A nanobody against a DUF4398 domain-containing protein

A single histidine, the only one in the target sequence, sits in a helix among methionine, valine and leucine side chains. Its ring can both form hydrogen bonds and lie against nonpolar groups. The target is a DUF4398 domain-containing protein from a Verrucomicrobiota bacterium, possibly just one domain of it, and the binder is a 119-residue nanobody.

Target sequence: MRTTKTTRATVICMVLSGCVALTACKRASDEPRLETKNPKVAASQLEQAFASAPSDVAEQAKAAAQAMQAGEYERAITSLEAVRGQENLTLEQGMAVHSSVVSMEAKLIQAIQAGDPNAKRAYELLKALKRN

Starting nanobody: QVKLQESGGGLVQPGGSLRLSCASSVPSVKFFFMGWYRQAPGKQRELVAGIFSDWLPFYADSVKGRFTISRDDAKNTVFLQMNSLTTEDTAVYYCNARRTAGGREVEYWGQGTQVTVSS

Modelled complex:
């Protein structure tokens, strides 16, 4: 069945195509949203943005996303260095890397304030990644 | 009121160079993204280059290796160095900046600066 019927309103933005942020949402057609502070959301965006990348890059992005969801930020940052260093990143891929960095930074600052000794090392690695 | 001011456009011969600048009127407002879009007559606007607050740059394939984006956070200014220009780079170039305010993304555009590459 065609999904072009815009049952008014949100219902149709809900239904498909449909319900996706494609044709029914002109504002989203320019670019996806660029920033989240939630590492689990950023991890999903990262894996999705690199799903069509060459398999070695896609594997590194998946490893980073899995590490982010597990709270293993030092490993996530190490995998992100490999992903960020790739030539020919798309805008969506660049945005996903940015959201990953911002979301992890927010969590690492909180962990350092709570006295987690492992968070300081991960935070220094993250700062080094941002400067590169 | 945040306003973006572009400068640096003009007429240049093929193979030449131009440097675009875009400054925000309010230096204390920080952006997580600043970038350049361009629109040639009869074509859709396209993202040319962007730079995030974590200094991660992006370039469209058509300009990679020839264009370089950079930002000066102290001056809240983004630059686009354009080298090895061809007639296909002729377009109006627009500055774009984005920030989060009140939990929402807020986007700003400059009015555009013309770049013409012509013999």
């Amino acid at each position: 069945m065609r999904t072009t019927k815009t049952t008014r309103a949100t219902v149709i933005c809900m239904v498909l195509s449909g319900c996706v942020a494609l044709t029914a949402c002109k504002r989203a057609s320019d670019e996806p949203r660029l920033e989240t502070k939630n590492p689990k959301v950023a991890a999903s965006q990262l894996e999705q943005a690199f799903a069509s990348a060459p398999s070695d890059v896609a594997e590194q992005a998946k490893a980073a996303a899995q590490a982010m969801q597990a709270g293993e930020y030092e490993r996530a940052i190490t995998s992100l260095e490999a992903v960020r260093g790739q030539e020919n990143l798309t805008l969506e891929q660049g945005m996903a890397v940015h959201s990953s960095v911002v979301s992890m930074e927010a969590k690492l600052i909180q962990a350092i304030q709570a006295g987690d000794p492992n968070a300081k090392r991960a935070y220094e690695l993250l700062k080094a990644l941002k400067r590169n | 009121q945040v306003k973006l001011q572009e400068s640096g456009g003009g007429l240049v011969q093929p193979g030449g160079s131009l440097r675009l600048s875009c400054a925000s009127s309010v230096p204390s407002v920080k952006f997580f993204f600043m970038g350049w879009y361009r629109q040639a007559p009869g074509k859709q606007r396209e993202l040319v280059a962007g730079i995030f607050s974590d200094w991660l740059p992006f370039y469209a394939d058509s300009v990679k290796g020839r264009f370089t984006i950079s930002r000066d956070d102290a001056k809240n200014t983004v630059f686009l160095q354009m080298n090895s220009l061809t007639t296909e780079d002729t377009a109006v170039y627009y500055c774009n900046a984005r920030r989060t305010a009140g939990g929402r993304e807020v986007e700003y555009w400059g009015q555009g600066t013309q770049v013409t590459v012509s013999s």

Every structure and outcome here is a computer prediction, with nothing measured in a lab. Residues are numbered sequentially along each chain, not by an antibody scheme, and CDR1, CDR2 and CDR3 are the nanobody's binding loops. Each variant makes one mutation in the working design, the best nanobody so far, and is compared with it. At the outset this is the starting sequence, which cannot be placed on the target with confidence.

Phe58Asp, in CDR2, is predicted to be harmful and is dropped. It exchanges an oily ring for a small, negatively charged group that is costly to bury. Neither version docks reliably, however, so there are no contacts to explain the result.

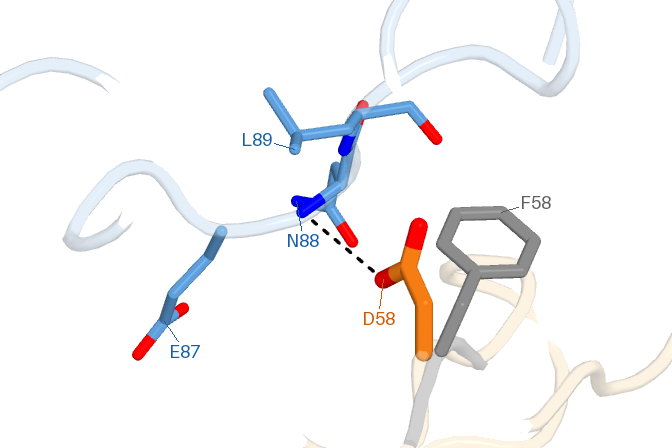
Phe58Asp near target Glu87, Asn88 and Leu89, with the old side chain in gray, the new one in orange and the target's residues in blue. Only one of the repeated predictions is pictured each time, with dashes for its possible hydrogen bonds; some don't hold up in repeat predictions, and the text doesn't count them.

With Arg98Gln, in CDR3, predicted binding is weaker, and the starting sequence stays. Glutamine is still polar but lacks arginine's positive charge and some of its reach. The placement remains uncertain, leaving the cause open.

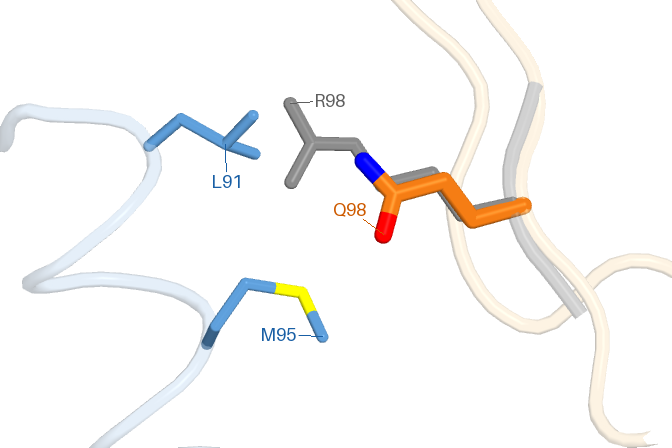
Arg98Gln beside target Leu91 and Met95.

Gly103Glu, also in CDR3, is predicted to be helpful and enters the working design. The nanobody now has a position on the target from which contacts can be read, yet Glu103 makes no consistent contact itself. The benefit may be indirect, since replacing glycine restricts the shapes a loop can adopt.

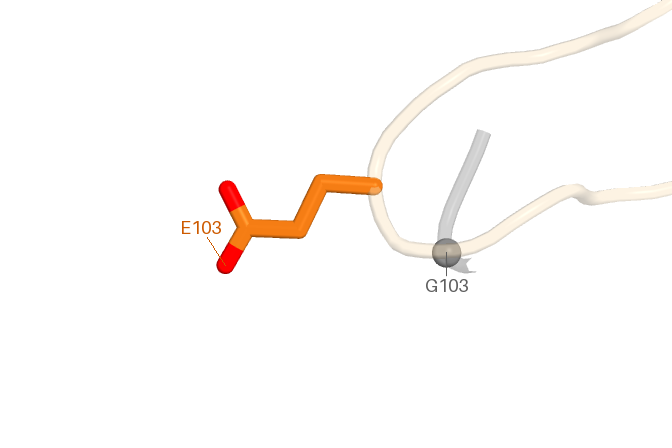
Gly103Glu, with no target residue close enough to be drawn.

Phe32Lys, in CDR1, gives weaker predicted binding and is not kept. The phenylalanine lies against target Glu35 and Met95, whereas the lysine variant has no dependable placement. Lysine might seem a natural partner for the glutamate, but a broad nonpolar face against the methionine appears to matter more.

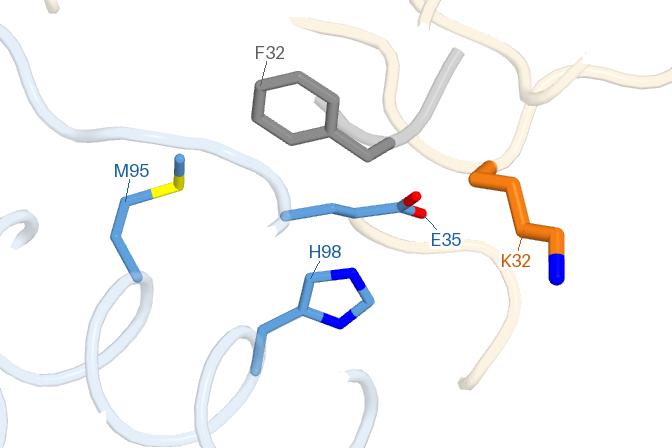
Phe32Lys with target Glu35, Met95 and His98.

Arg98Pro is predicted to be harmful, so arginine stays. In the working design, the nanobody's Arg98 forms a salt bridge, a pairing of opposite charges, with target Glu31. Proline cannot make this pair and also constrains the backbone. Either could explain why the variant no longer docks convincingly.

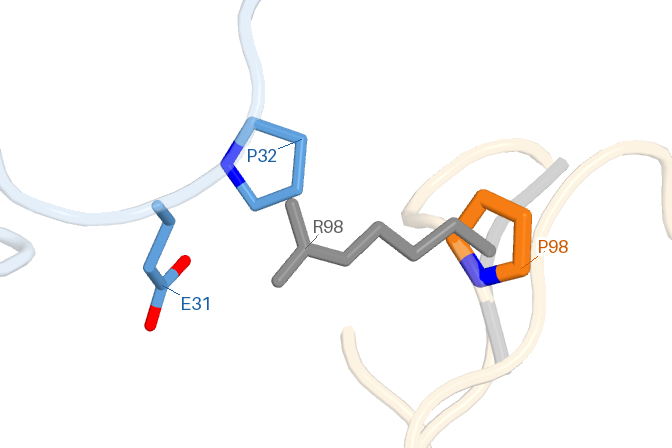
Arg98Pro near target Glu31 and Pro32.

For Arg98Phe, predicted binding is much weaker, and the variant is discarded. Again the salt bridge to target Glu31 disappears along with any reliable placement. A rigid, bulky ring is probably a poor stand-in for a flexible charged chain in this arrangement.

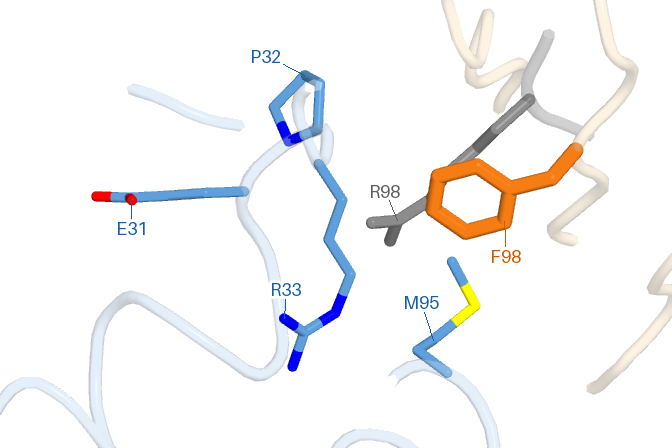
Arg98Phe among target Glu31, Pro32, Arg33 and Met95.

Phe52Trp, in CDR2, is predicted to be very harmful and is rejected. Phe52 rests on target Leu91, Gly94, Met95 and His98, which line one face of a helix. Glycine has no side chain, so it leaves a shallow hollow where a ring can approach closely. The tryptophan variant cannot be placed with confidence, suggesting that its double ring is too large for the space.

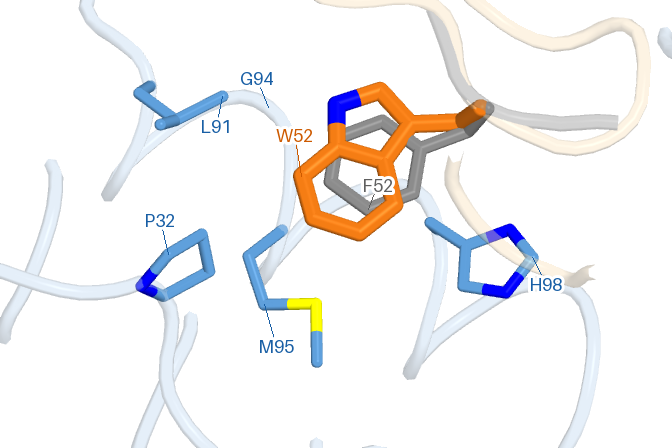
Phe52Trp with target Leu91, Gly94, Met95 and His98.

Asp54Thr, in CDR2, strengthens predicted binding and is carried forward. The aspartate only grazes target Lys130, while threonine hydrogen-bonds to target His98 and nestles against both that ring and Val101. Its hydroxyl and methyl groups seem well matched to this partly polar, partly oily spot. The nanobody also repositions: its framework residue Lys64 gains a hydrogen bond to target Asn88, and its Phe58 loses contact with target Leu89.

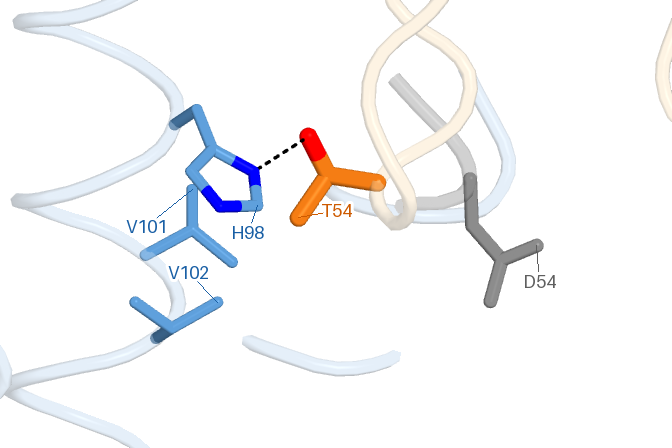
Asp54Thr beside target His98, Val101 and Val102.

Phe58Ile is predicted to be very helpful and joins the working design. Phenylalanine contacts target Thr90 and Leu91, and isoleucine retains only Leu91. As the nanobody resettles, its Thr54 reaches target Lys130 and its Phe52 leaves target Leu91. A smaller side chain that is still hydrophobic may let CDR2 seat better, which also fits the earlier result with charged aspartate here.

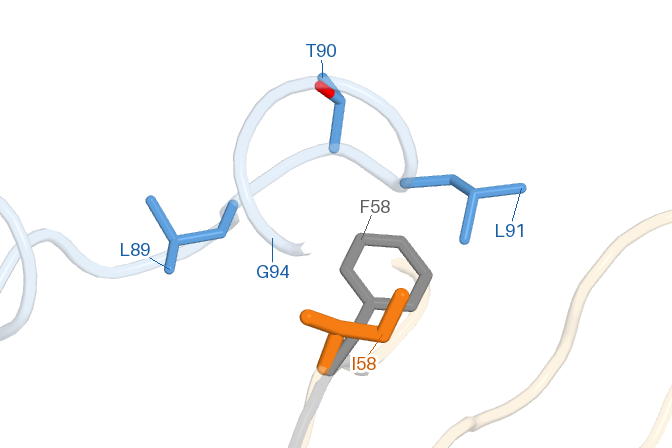
Phe58Ile with target Leu89, Thr90, Leu91 and Gly94.

Predicted binding is weaker with Leu56Tyr, in CDR2, and leucine is retained. Leu56 fits among target Arg84, Leu89, Gly94 and Val97. Tyrosine keeps Arg84 and reaches Asn132 but gives up the three nonpolar partners, while the binder shifts and its Lys64 presses against target Asn88. The longer, polar-tipped ring apparently cannot occupy the recess that leucine fills.

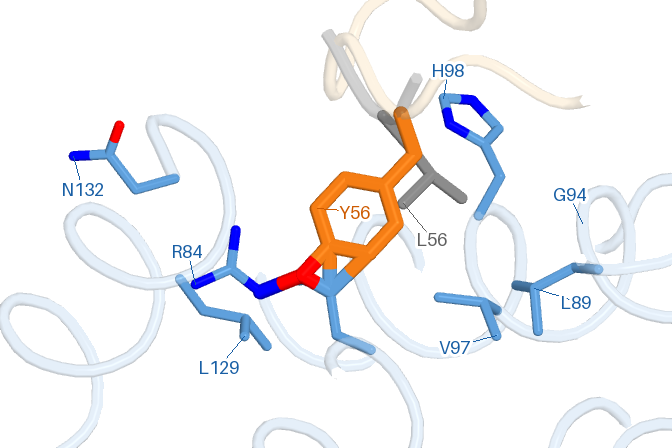
Leu56Tyr among target Arg84, Leu89, Gly94, Val97 and Asn132.

Ser53Thr, in CDR2, is predicted to be harmful and is set aside. Both residues merely brush target His98, so their own contacts do not explain the difference. The nanobody moves, bringing its Trp55 against target Arg84, and the added methyl group may be disturbing the loop's shape.

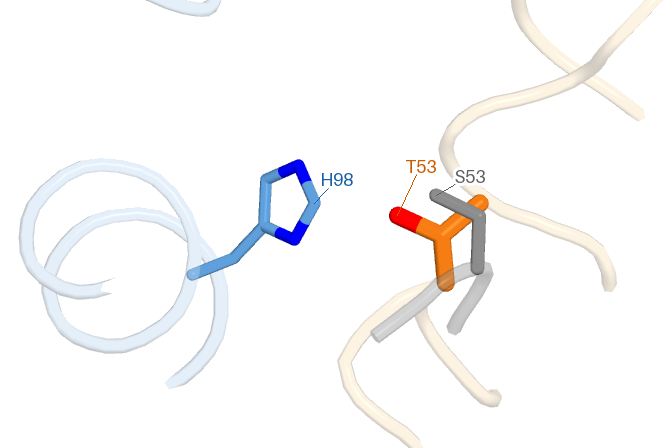
Ser53Thr next to target His98.

Arg98Leu is predicted to be harmless, with no real gain either, and the working design keeps arginine. By now the nanobody's Arg98 has no salt bridge to target Glu31 and only skims Pro32 and Leu91. Leucine makes no lasting contact, and the binder adjusts its position. The earlier mutations here were made in other backgrounds, and this residue seems to matter less in the present arrangement.

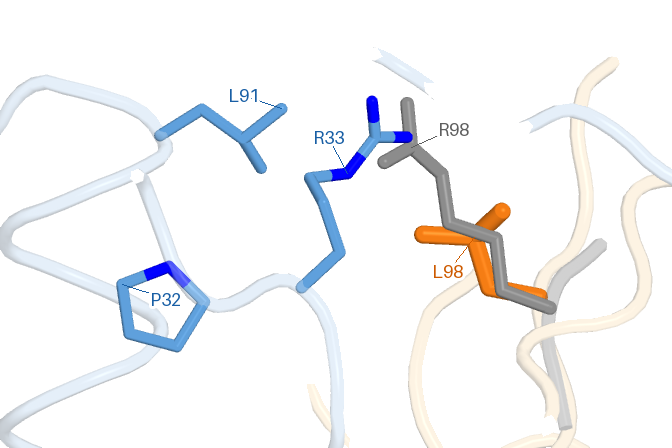
Arg98Leu near target Pro32, Arg33 and Leu91.

Phe52Leu makes predicted binding much weaker and is not adopted. Leucine touches the same target residues as the ring, Gly94, Met95 and His98, but the nanobody sits differently. Its Thr54 loses the hydrogen bond to His98 and its close fit with His98 and Val101. New contacts from binder Leu47, Trp55 and Glu105, to target Leu91, Arg84 and Leu34 respectively, do not compensate. The flat phenyl ring may hold the rest of the loop in register.

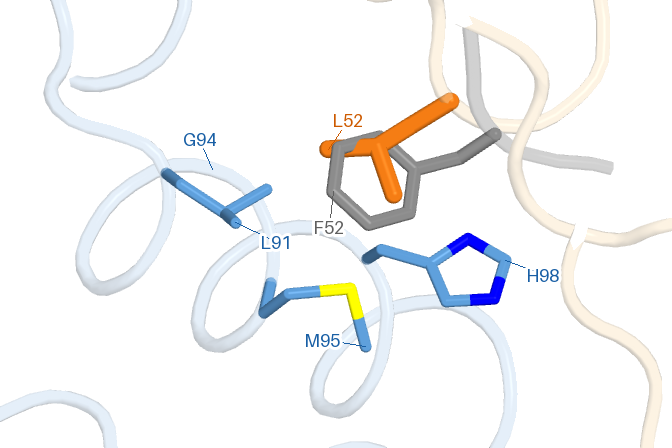
Phe52Leu against target Leu91, Gly94, Met95 and His98.

Arg98Met leaves predicted binding about the same, so the working design is unchanged. Where arginine lightly meets target Pro32 and Leu91, methionine lightly meets only Leu91, and a shift brings binder Glu105 against target Leu34. As with leucine, the positive charge looks dispensable once it has no partner.

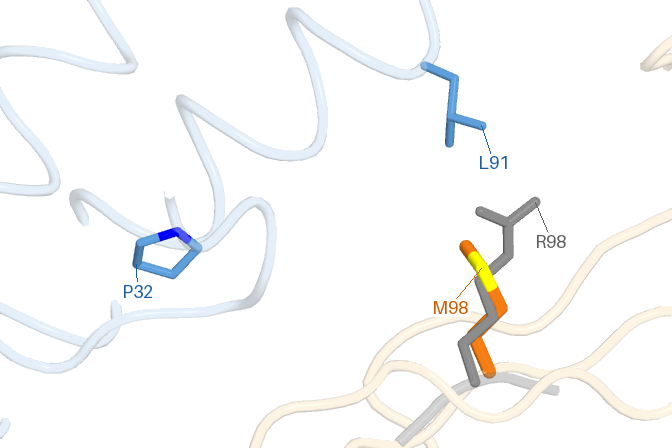
Arg98Met near target Pro32 and Leu91.

Phe33Ile, in CDR1, is predicted to be very harmful, and phenylalanine stays. The ring lies against target Leu91, and with isoleucine the complex loses its well-defined arrangement. The same exchange helps at position 58, which also meets Leu91, so sharing a partner does not mean needing the same shape. Position 33 seems to require the ring's breadth or reach.

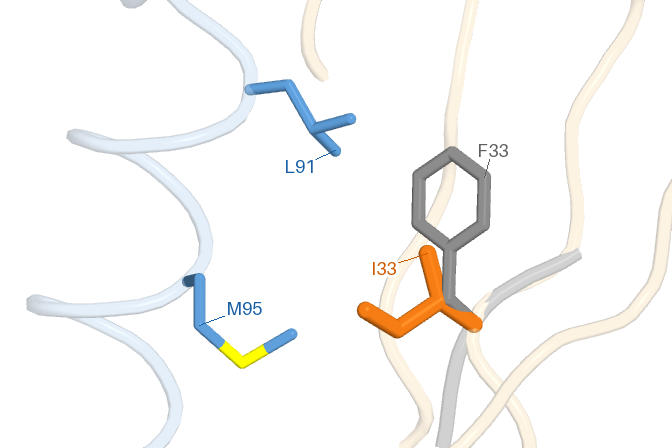
Phe33Ile with target Leu91 and Met95.

With Thr54Tyr, predicted binding is much weaker, and the mutation is left behind. Tyrosine still hydrogen-bonds to target His98 and contacts His98 and Lys130, but it loses Val101. The binder is displaced, with its Leu56 leaving target Leu89 and its Trp55 meeting target Arg84 and Val97. A hydrogen bond alone is evidently not enough, and threonine's compact shape probably counts too.

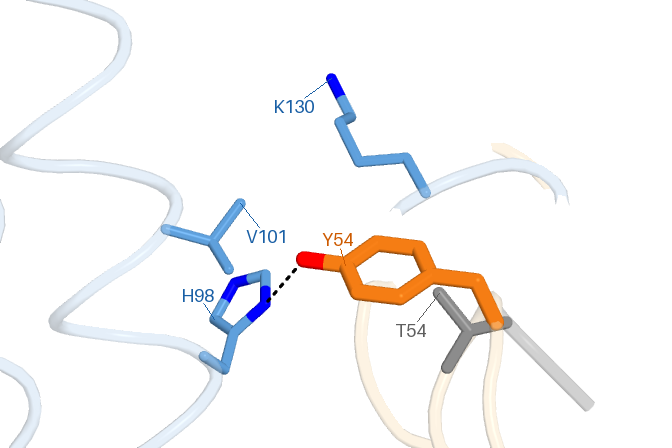
Thr54Tyr beside target His98, Val101 and Lys130.

Trp55Tyr, in CDR2, is predicted to be helpful and becomes part of the working design. Either ring makes only glancing contact with target Arg84 and Lys130, so the contacts offer no explanation. A smaller, more polar aromatic may simply suit this charged edge of the site.

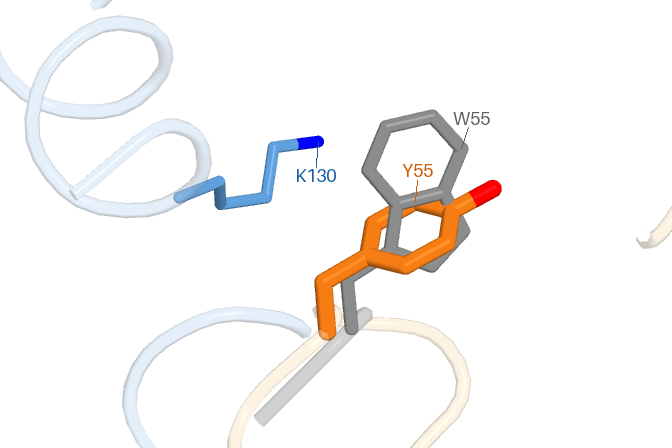
Trp55Tyr near target Lys130.

Phe52Leu, now made alongside Tyr55, is predicted to be very harmful and is dropped. Leucine again keeps target Gly94, Met95 and His98 as neighbors. This time binder Thr54 loses target Lys130 and binder Thr100 loses a hydrogen bond to target Glu35, while binder Ile58 gains target Thr90. In both backgrounds the losses appear at other residues, supporting the idea that Phe52 positions the wider interface.

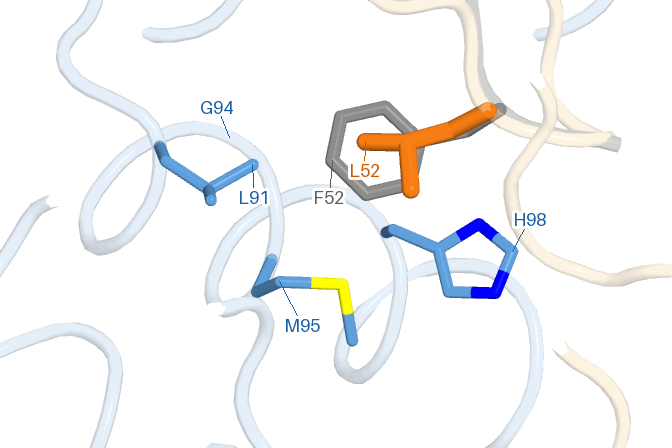
Phe52Leu in the Tyr55 background, with target Leu91, Gly94, Met95 and His98.

The best design overall carries Asp54Thr, Trp55Tyr, Phe58Ile and Gly103Glu. Its predicted binding is much stronger than that of the starting nanobody, and its interface is modelled with confidence.

Final nanobody: QVKLQESGGGLVQPGGSLRLSCASSVPSVKFFFMGWYRQAPGKQRELVAGIFSTYLPIYADSVKGRFTISRDDAKNTVFLQMNSLTTEDTAVYYCNARRTAGEREVEYWGQGTQVTVSS

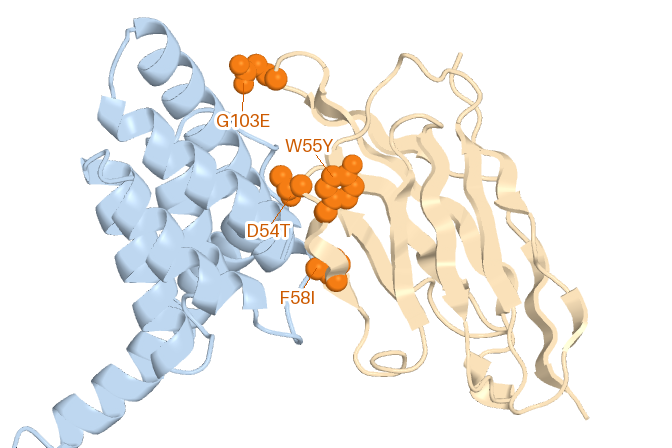
The whole final complex, with the target in pale blue, the nanobody in pale orange and the side chains that differ from the start as orange spheres.

The predictions favor a binder that covers the target's helical face from Leu91 to Val101 with closely fitted, mostly nonpolar side chains. Phenylalanine is preferred at three binder positions: 52 over target Gly94, Met95 and His98, 32 against Glu35 and Met95, and 33 against Leu91. Branched aliphatic residues suit the neighboring surface, with binder Leu56 among target Arg84, Leu89, Gly94 and Val97, and binder Ile58 touching Leu89 and Leu91 in the final model. Position 54 favors a small, uncharged hydrogen-bonding residue. Threonine there bonds to target His98, contacts Val101 and Lys130, and makes a backbone hydrogen bond with Arg84.

Around this core, binder Thr100 hydrogen-bonds to target Glu35, and binder Lys64 bonds to the backbone of target Glu87 while lying against Glu87 and Asn88, though neither position is tested by mutation. Tyr55, Glu103 and the original Ser53 are favored despite little or no direct contact. Binder position 98 tolerates leucine or methionine once its salt bridge is gone, but fares worse with glutamine, proline or phenylalanine in earlier designs. The predictions argue against lysine at binder position 32, aspartate at 54 or 58, larger rings at 52, 54 or 56, and branched aliphatic replacements for the rings at 33 and 52.